# Nanobody designs against the nuclease-like protein of Helicobacter pullorum

Target sequence: MQRRIAVLHKEAIKRLEISSIIAIFAFIGYFFGDRITFLDKKMTAEVIKVYDGDTMTLQNGEDKLRVRFFGIDAPELKQEYGKESREHLLKMCPLGSKAELSIKETDKYNRLVAIINCNGYNLNKEQVAKGYAWAYTDYSFAYYTNQFNAKMKKLGLWEQDNPIEPKEWRRLQKK

Starting nanobody, numbered sequentially along its chain: EVQLVESGGGVVQPGGSLRLSCVASRISSDYYARAWYRQTPGNQRDWLATIMDGDYTSYADSVKGRFTVSRDNAKNTVYLQMNSLRPEDTALYYCRDFDDDYWGQGTLVTVSS

A model of the two together, with the target as the first chain:
Amino acid sequence: MQRRIAVLHKEAIKRLEISSIIAIFAFIGYFFGDRITFLDKKMTAEVIKVYDGDTMTLQNGEDKLRVRFFGIDAPELKQEYGKESREHLLKMCPLGSKAELSIKETDKYNRLVAIINCNGYNLNKEQVAKGYAWAYTDYSFAYYTNQFNAKMKKLGLWEQDNPIEPKEWRRLQKK
Amino acid sequence: EVQLVESGGGVVQPGGSLRLSCVASRISSDYYARAWYRQTPGNQRDWLATIMDGDYTSYADSVKGRFTVSRDNAKNTVYLQMNSLRPEDTALYYCRDFDDDYWGQGTLVTVSS
């Protein structure tokens, strides 16, 4: 009986330690994912398509890479500010530009979720900081301060009194 | 068989104008983009202008205000209108299709007095 109790305590301590480690990594990833890029897989590729303000296709040799911007959610192309969001990307990173990807993961749609640097810009950060995308706080807190500042200055989409988040806009289109 | 053909190059005096054409044998998807580049001997191709779906256009600073890209979808053709030409505009001009990553063979533009 005492041996079984000691084993149960040891197992409980292990689960607590593992849970604490997981929580620390989740905290770091959620709050600092935009700044901790040295562990990311890095690659350079050419921008060949810009679909909207947070989605591109890049090309590395013969490989076409579908890319989703880490930590942001831009208006859909047909949504208010959708064209402006896309054009803000194209101004910073015209088609044919070489961009560096810092790859965070591959999502369930087989897209590279990444931070994109192009022509001296961090495109993810600039989209939020200038009011052309939301910080995607359901996924990451990385750009929350950039969004707060853009709202306070009424930049871009924040010129609107009650801009509709892309998630909500997509829900309304399905009705 | 290849699919982009440039034309309209030639010899022109400084200050003159030319219109280049890029005819495509097929239309790209809803996200098609065409671009113009130029190349001088010993150098890489320089981007000049792009036209995309929804008639979005963009230009390199070196040609802004002098060159205009446009399209005629009925003819599968993209144009580059070049005005106020200078001797440094002398180059082989290429059309690029981003969807299939095709290049044309080029058309030569010579600007000389």

All structures and effects on binding described here are computed predictions, not measurements.

## CDR2 and CDR3 around target L95

Design 1, M52G/D53Q/F98E, is expected to reduce affinity greatly. In the starting binder, M52 rests on target L90 and L95, D53 forms a salt bridge with target R86, and F98 covers target I48, L95 and G96. The mutant cannot be placed reliably on the target. Removing both hydrophobic side chains around target L95 is a plausible cause, although the mutations are not separated here. The starting sequence remains the baseline.

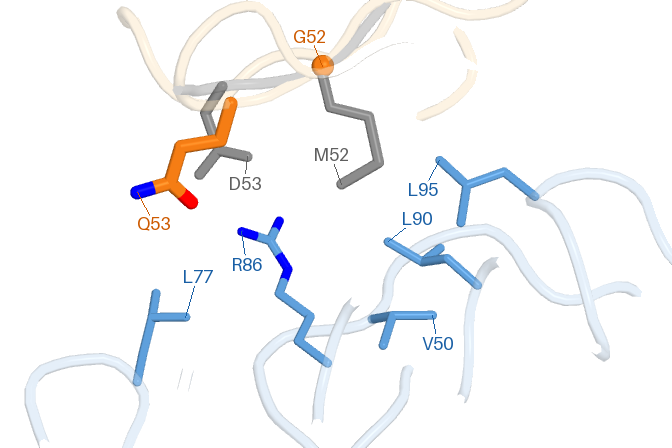
D53Q and M52G laid onto the earlier pose near target V50, L77, R86, L90 and L95, with old side chains gray, new ones orange and target residues blue. Here and below, any dashes link polar atoms that lie close in one sampled model; the text goes by what most predictions agree on, which may be fewer bonds.

## CDR2 beside the target helix and P94

Design 2 introduces S58G, and predicted binding is greatly improved. Binder S58 has no stable contact, and G58 only grazes target P94. The gains appear elsewhere, as hydrogen bonds from binder W47 to the target L95 backbone, binder Y56 to target E87, and binder R96 to target Q59. Removing the side chain may let the neighbouring surface settle closer. S58G enters the baseline.

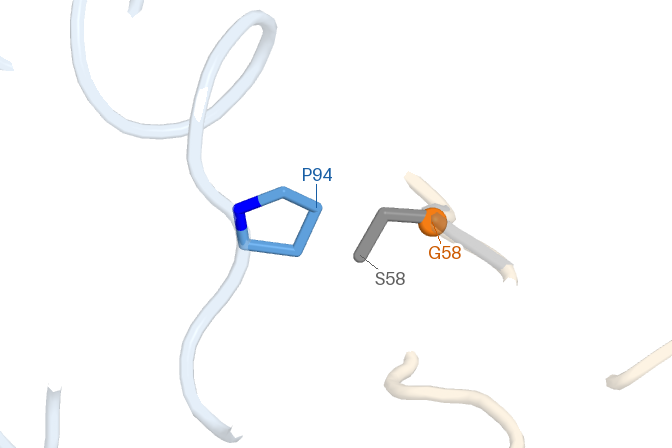
S58G beside target P94, with the old binder laid onto the new pose.

Design 3, G58L, is predicted to be strongly deleterious. The leucine reaches target L90 and the pose shifts. Binder Y32 picks up contacts with target K49, V50 and L95, but binder Y37 loses its hydrogen bond to target E46, and binder W47 loses its hold on target L95 and G96. The new contacts apparently do not compensate for the displaced framework, and G58 stays.

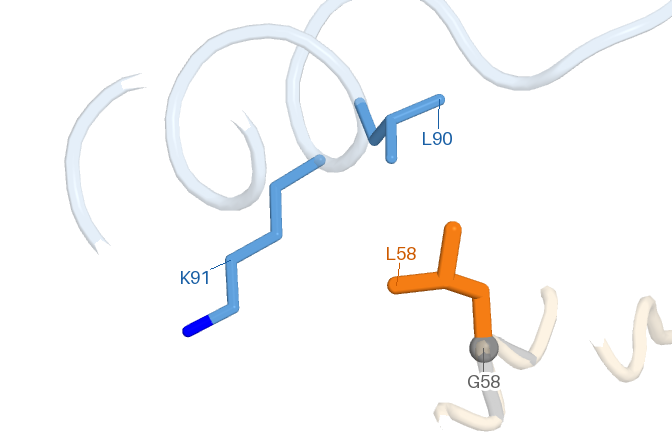
G58L near target L90 and K91, with the old binder laid onto the new pose.

In design 4, Y56M is expected to enhance affinity. Binder Y56 hydrogen-bonds to target E87 and lies against E87 and K91 on the target helix. Methionine gives up the hydrogen bond, keeps the packing and also reaches target L90. A flexible, nonpolar chain probably fits this leucine and the aliphatic parts of its charged neighbours better than a rigid ring does. M56 is carried forward.

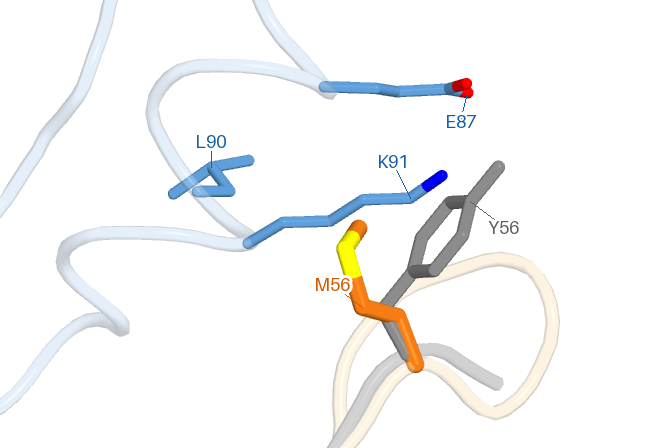
Y56M with target E87, L90 and K91.

## The CDR loops around target I48 and L95

With F98H, design 5 is much less likely to bind, by the model. Histidine still meets target I48 and L95 but lacks phenylalanine's contact with target G96. That small difference hardly explains so large an effect; a smaller, more polar ring may also be a poor cover for this hydrophobic patch. The baseline keeps F98.

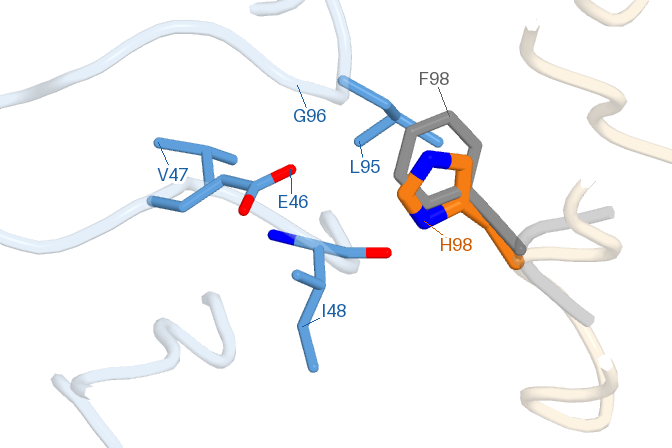
F98H with target E46, V47, I48, L95 and G96.

Design 6 combines G58N/R96L/F98D, and predicted binding is sharply reduced. In the baseline, binder G58 skims target P94, binder R96 pairs with target E46 and hydrogen-bonds to target Q59, and binder F98 covers the hydrophobic patch. The mutant has no dependable pose and is dropped. A carboxylate on that patch could be costly, as could losing the arginine or filling position 58.

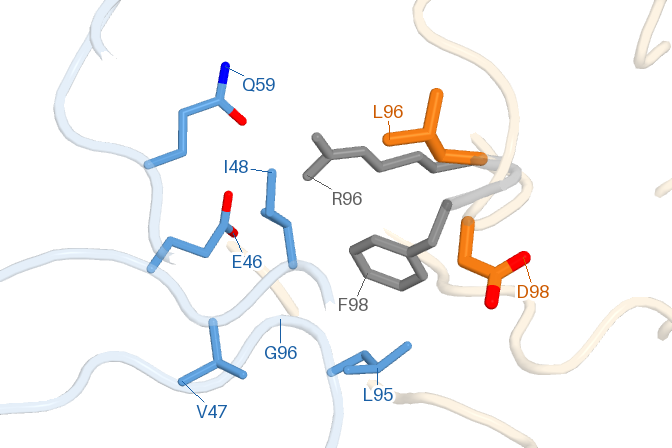
F98D and R96L laid onto the earlier pose, with target E46, V47, I48, Q59, L95 and G96.

Design 7, A33N/M52Q/F98Y, is predicted to be beneficial. In CDR1, N33 sits against target L95, which alanine only brushed. Binder Q52 keeps methionine's contact with target L90, adds target P94, and hydrogen-bonds to the backbone of target L90 and L95. Binder Y98 still covers target I48 and L95, and replaces packing on target G96 with a hydrogen bond to its backbone.

Elsewhere, binder D53 regains its salt bridge to target R86, while binder W47 leaves target P94 and binder R96 loses its salt bridge to target E46. Bonding to the target backbone while preserving hydrophobic cover may explain the gain, though no single mutation can be credited. All three join the baseline.

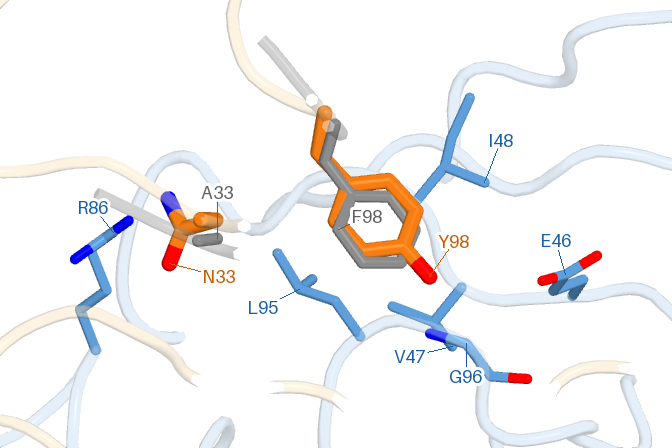
F98Y and A33N with target E46, V47, I48, R86, L95 and G96.

## Polar contacts of CDR2 and CDR3

Design 8, Y31R/R96N/D101G, is expected to reduce affinity substantially. Binder Y31 has no persistent contact in the baseline, whereas R96 hydrogen-bonds to target Q59 and binder D101 forms a salt bridge with target K64. The model finds no convincing complex for the mutant, so loss of these CDR3 interactions is only a possible explanation. The baseline stands.

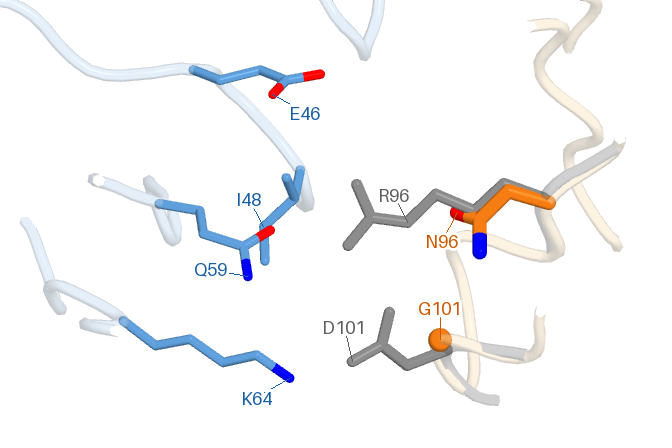
R96N and D101G laid onto the earlier pose, with target E46, I48, Q59 and K64.

For design 9, Q52V/D53N/R96Y, predicted binding is greatly reduced. Valine lacks the amide with which binder Q52 bonds to the target backbone, asparagine cannot form a salt bridge with target R86, and tyrosine may not reproduce arginine's bond to target Q59. The pose is uncertain, the contributions cannot be separated, and none of the mutations is kept.

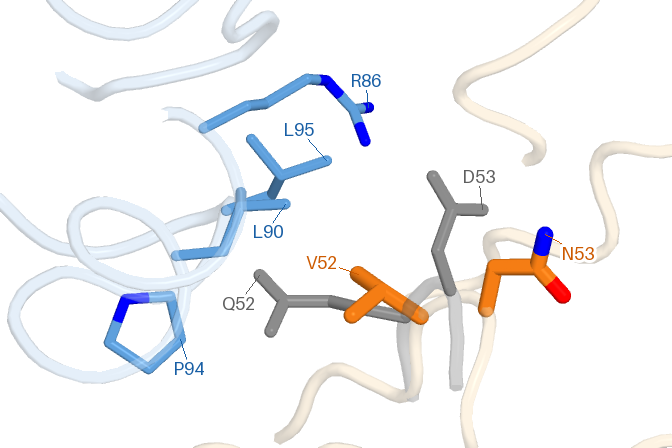
Q52V and D53N laid onto the earlier pose, with target R86, L90, P94 and L95.

Design 10 carries T50L/Q52W/R96Q and is far less likely to bind, by the model. Baseline T50 and Q52 both hydrogen-bond to the backbone of target L95. Their bulkier replacements may crowd that loop, while glutamine shortens the side chain that reaches target Q59. No reliable pose is available to confirm this, and the design is set aside.

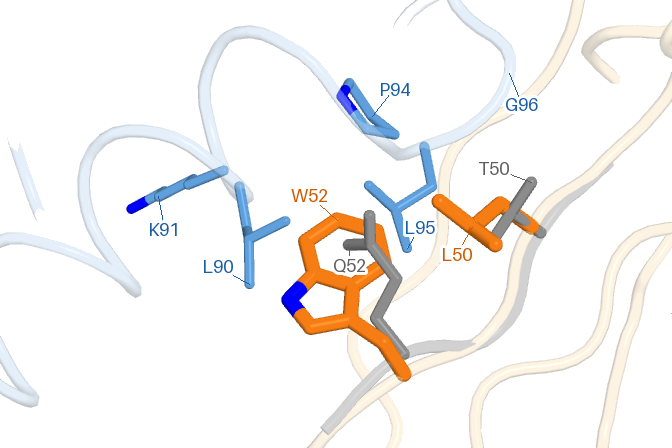
Q52W and T50L laid onto the earlier pose, with target L90, K91, P94, L95 and G96.

D53Q alone, in design 11, is predicted to be neutral. The salt bridge to target R86 becomes a hydrogen bond, suggesting that an uncharged polar partner suffices here. It also hints that D53Q is not the main liability in design 1, although the background differs. The baseline retains D53.

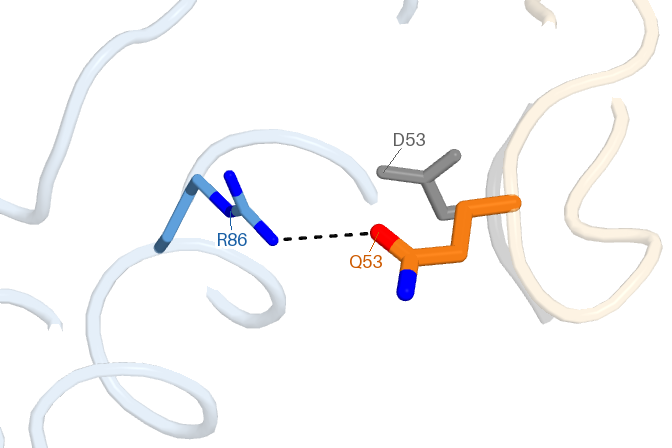
D53Q with target R86.

## CDR1 and CDR2 around the target P94–L95 loop

Design 12, Y31D/T50G/G58H, is predicted to be highly deleterious. Binder position 31 has no lasting contact before or after. G50 loses threonine's packing and backbone hydrogen bond at target L95. Binder H58 presses on target P94, while binder W47 loses its L95 hydrogen bond and its contact with target S97, and binder M56 leaves target E87. Both emptying position 50 and filling position 58 may contribute. The baseline is unchanged.

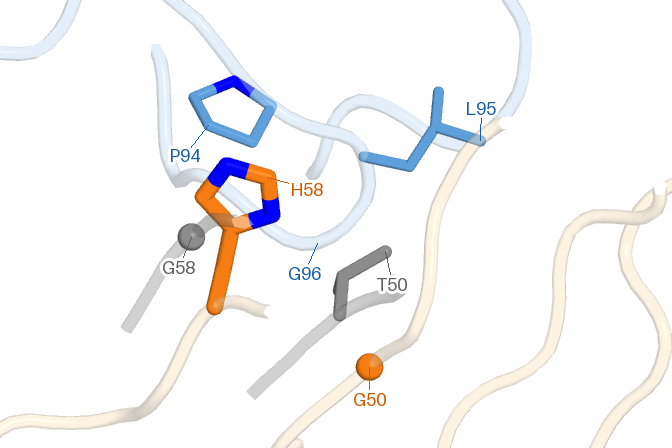
T50G and G58H with target P94, L95 and G96.

In design 13, T50M is expected to reduce affinity markedly. Threonine both touches target L95 and bonds to its backbone, whereas the methionine variant cannot be positioned with confidence. Together with the leucine and glycine variants, this suggests a need for a compact side chain that can hydrogen-bond. Binder T50 stays.

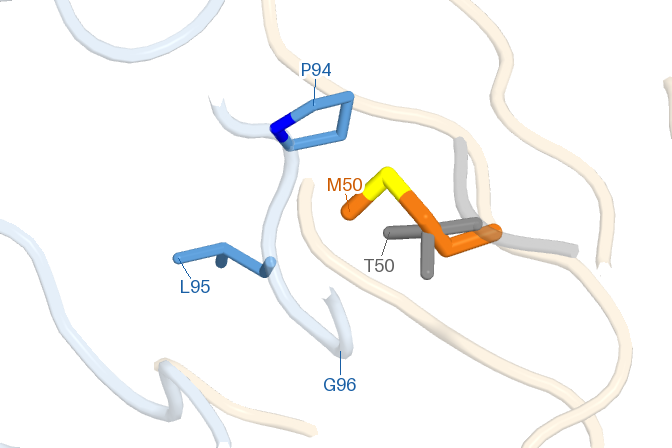
T50M laid onto the earlier pose, with target P94, L95 and G96.

N33W makes design 14 much less likely to bind, by the model. Binder N33 lies against target L95, and with tryptophan no trustworthy pose emerges. A site that accommodates alanine and asparagine probably has too little room for an indole ring. N33 is retained.

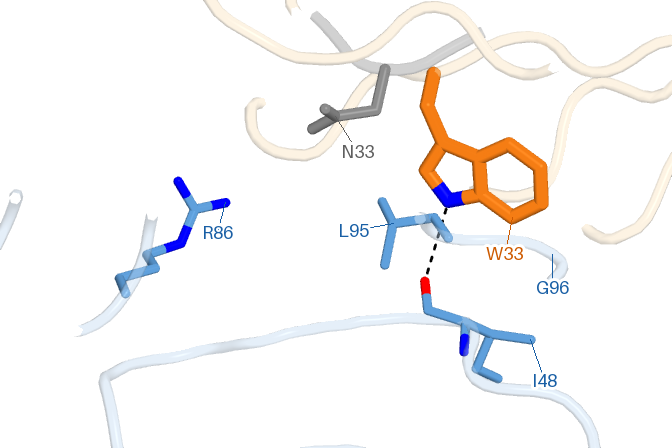
N33W laid onto the earlier pose, with target I48, R86, L95 and G96.

Design 15 has G58N alone, and predicted binding is reduced. Asparagine makes fuller contact with target P94 than glycine does, but binder W47 loses its bond to the target L95 backbone and its packing on target S97. Binder Q52 also stops packing against target L90, and binder R96 comes near the like charge of target K64. The added side chain seems to unseat its neighbours and is not adopted.

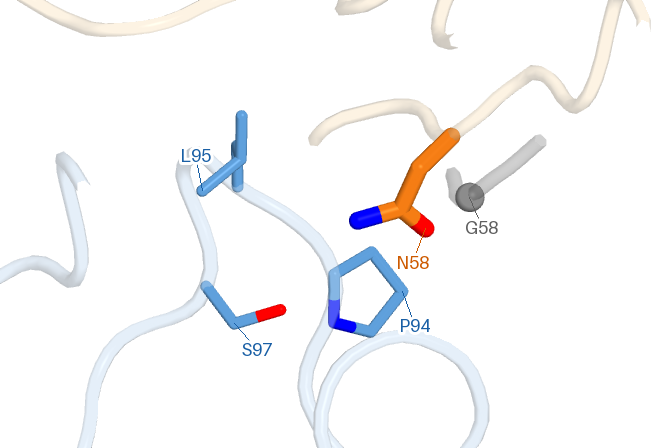
G58N with target P94, L95 and S97.

With Y31Q in design 16, predicted binding is essentially unchanged. Tyrosine has no consistent partner, and glutamine only just reaches target K83, so this CDR1 position appears peripheral. The baseline keeps Y31.

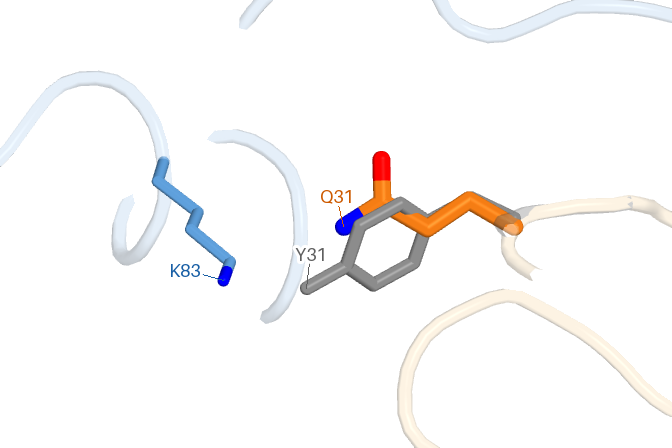
Y31Q with target K83.

Design 17, G58V, is predicted to be deleterious. Valine rests on target P94, which glycine scarcely meets, but binder W47 again loses its target L95 hydrogen bond and S97 contact. Binder D53 also loses its salt bridge to target R86. Since polar and nonpolar replacements both fare worse than glycine, limited space at position 58 is a likelier cause than polarity. G58 remains.

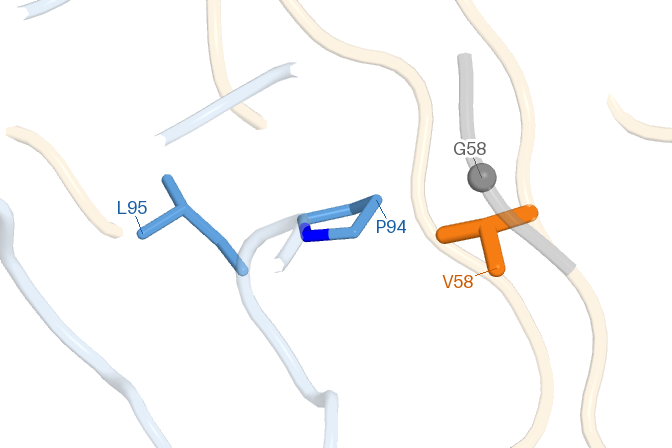
G58V with target P94 and L95.

## The whole interface

The best design overall is design 7, which carries A33N/M52Q/Y56M/S58G/F98Y relative to the start. Its predicted binding is greatly improved over the starting nanobody, and its interface is modelled with confidence.

Final sequence: EVQLVESGGGVVQPGGSLRLSCVASRISSDYYNRAWYRQTPGNQRDWLATIQDGDMTGYADSVKGRFTVSRDNAKNTVYLQMNSLRPEDTALYYCRDYDDDYWGQGTLVTVSS

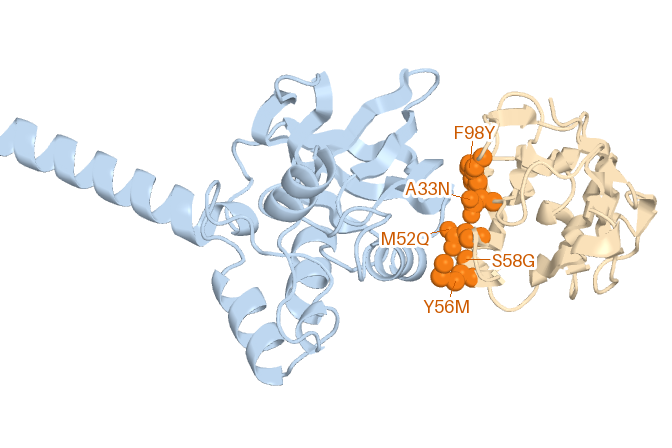
The final complex, with the target pale blue, the binder pale orange and side chains that differ from the start shown as orange spheres.

The predictions favor a binder that surrounds target L95, covering its side chain while hydrogen-bonding to the nearby backbone. Binder W47, T50 and Q52 supply those bonds, and a modestly sized residue at 33 adds packing. Binder position 98 suits phenylalanine or tyrosine over target I48 and L95, and position 56 favors methionine against the target helix. Glycine is preferred at 58, apparently because it lets W47 reach the target loop.

Around this core, binder Y37, D53, R96 and D101 meet target E46, R86, Q59 and K64, respectively. Glutamine is tolerated at binder positions 53 and 31. Every design that replaces R96 or D101 has much poorer predicted binding, but each carries other mutations, so their individual importance is unresolved.

The predictions disfavor a side chain at binder position 58, bulk at 33 or 50, and histidine at 98. Acidic residues at 98, and glycine, valine or tryptophan at 52, are also suspect, though seen only in combinations. An added contact is unlikely to help if it costs the hydrogen bonds to the backbone of target L95.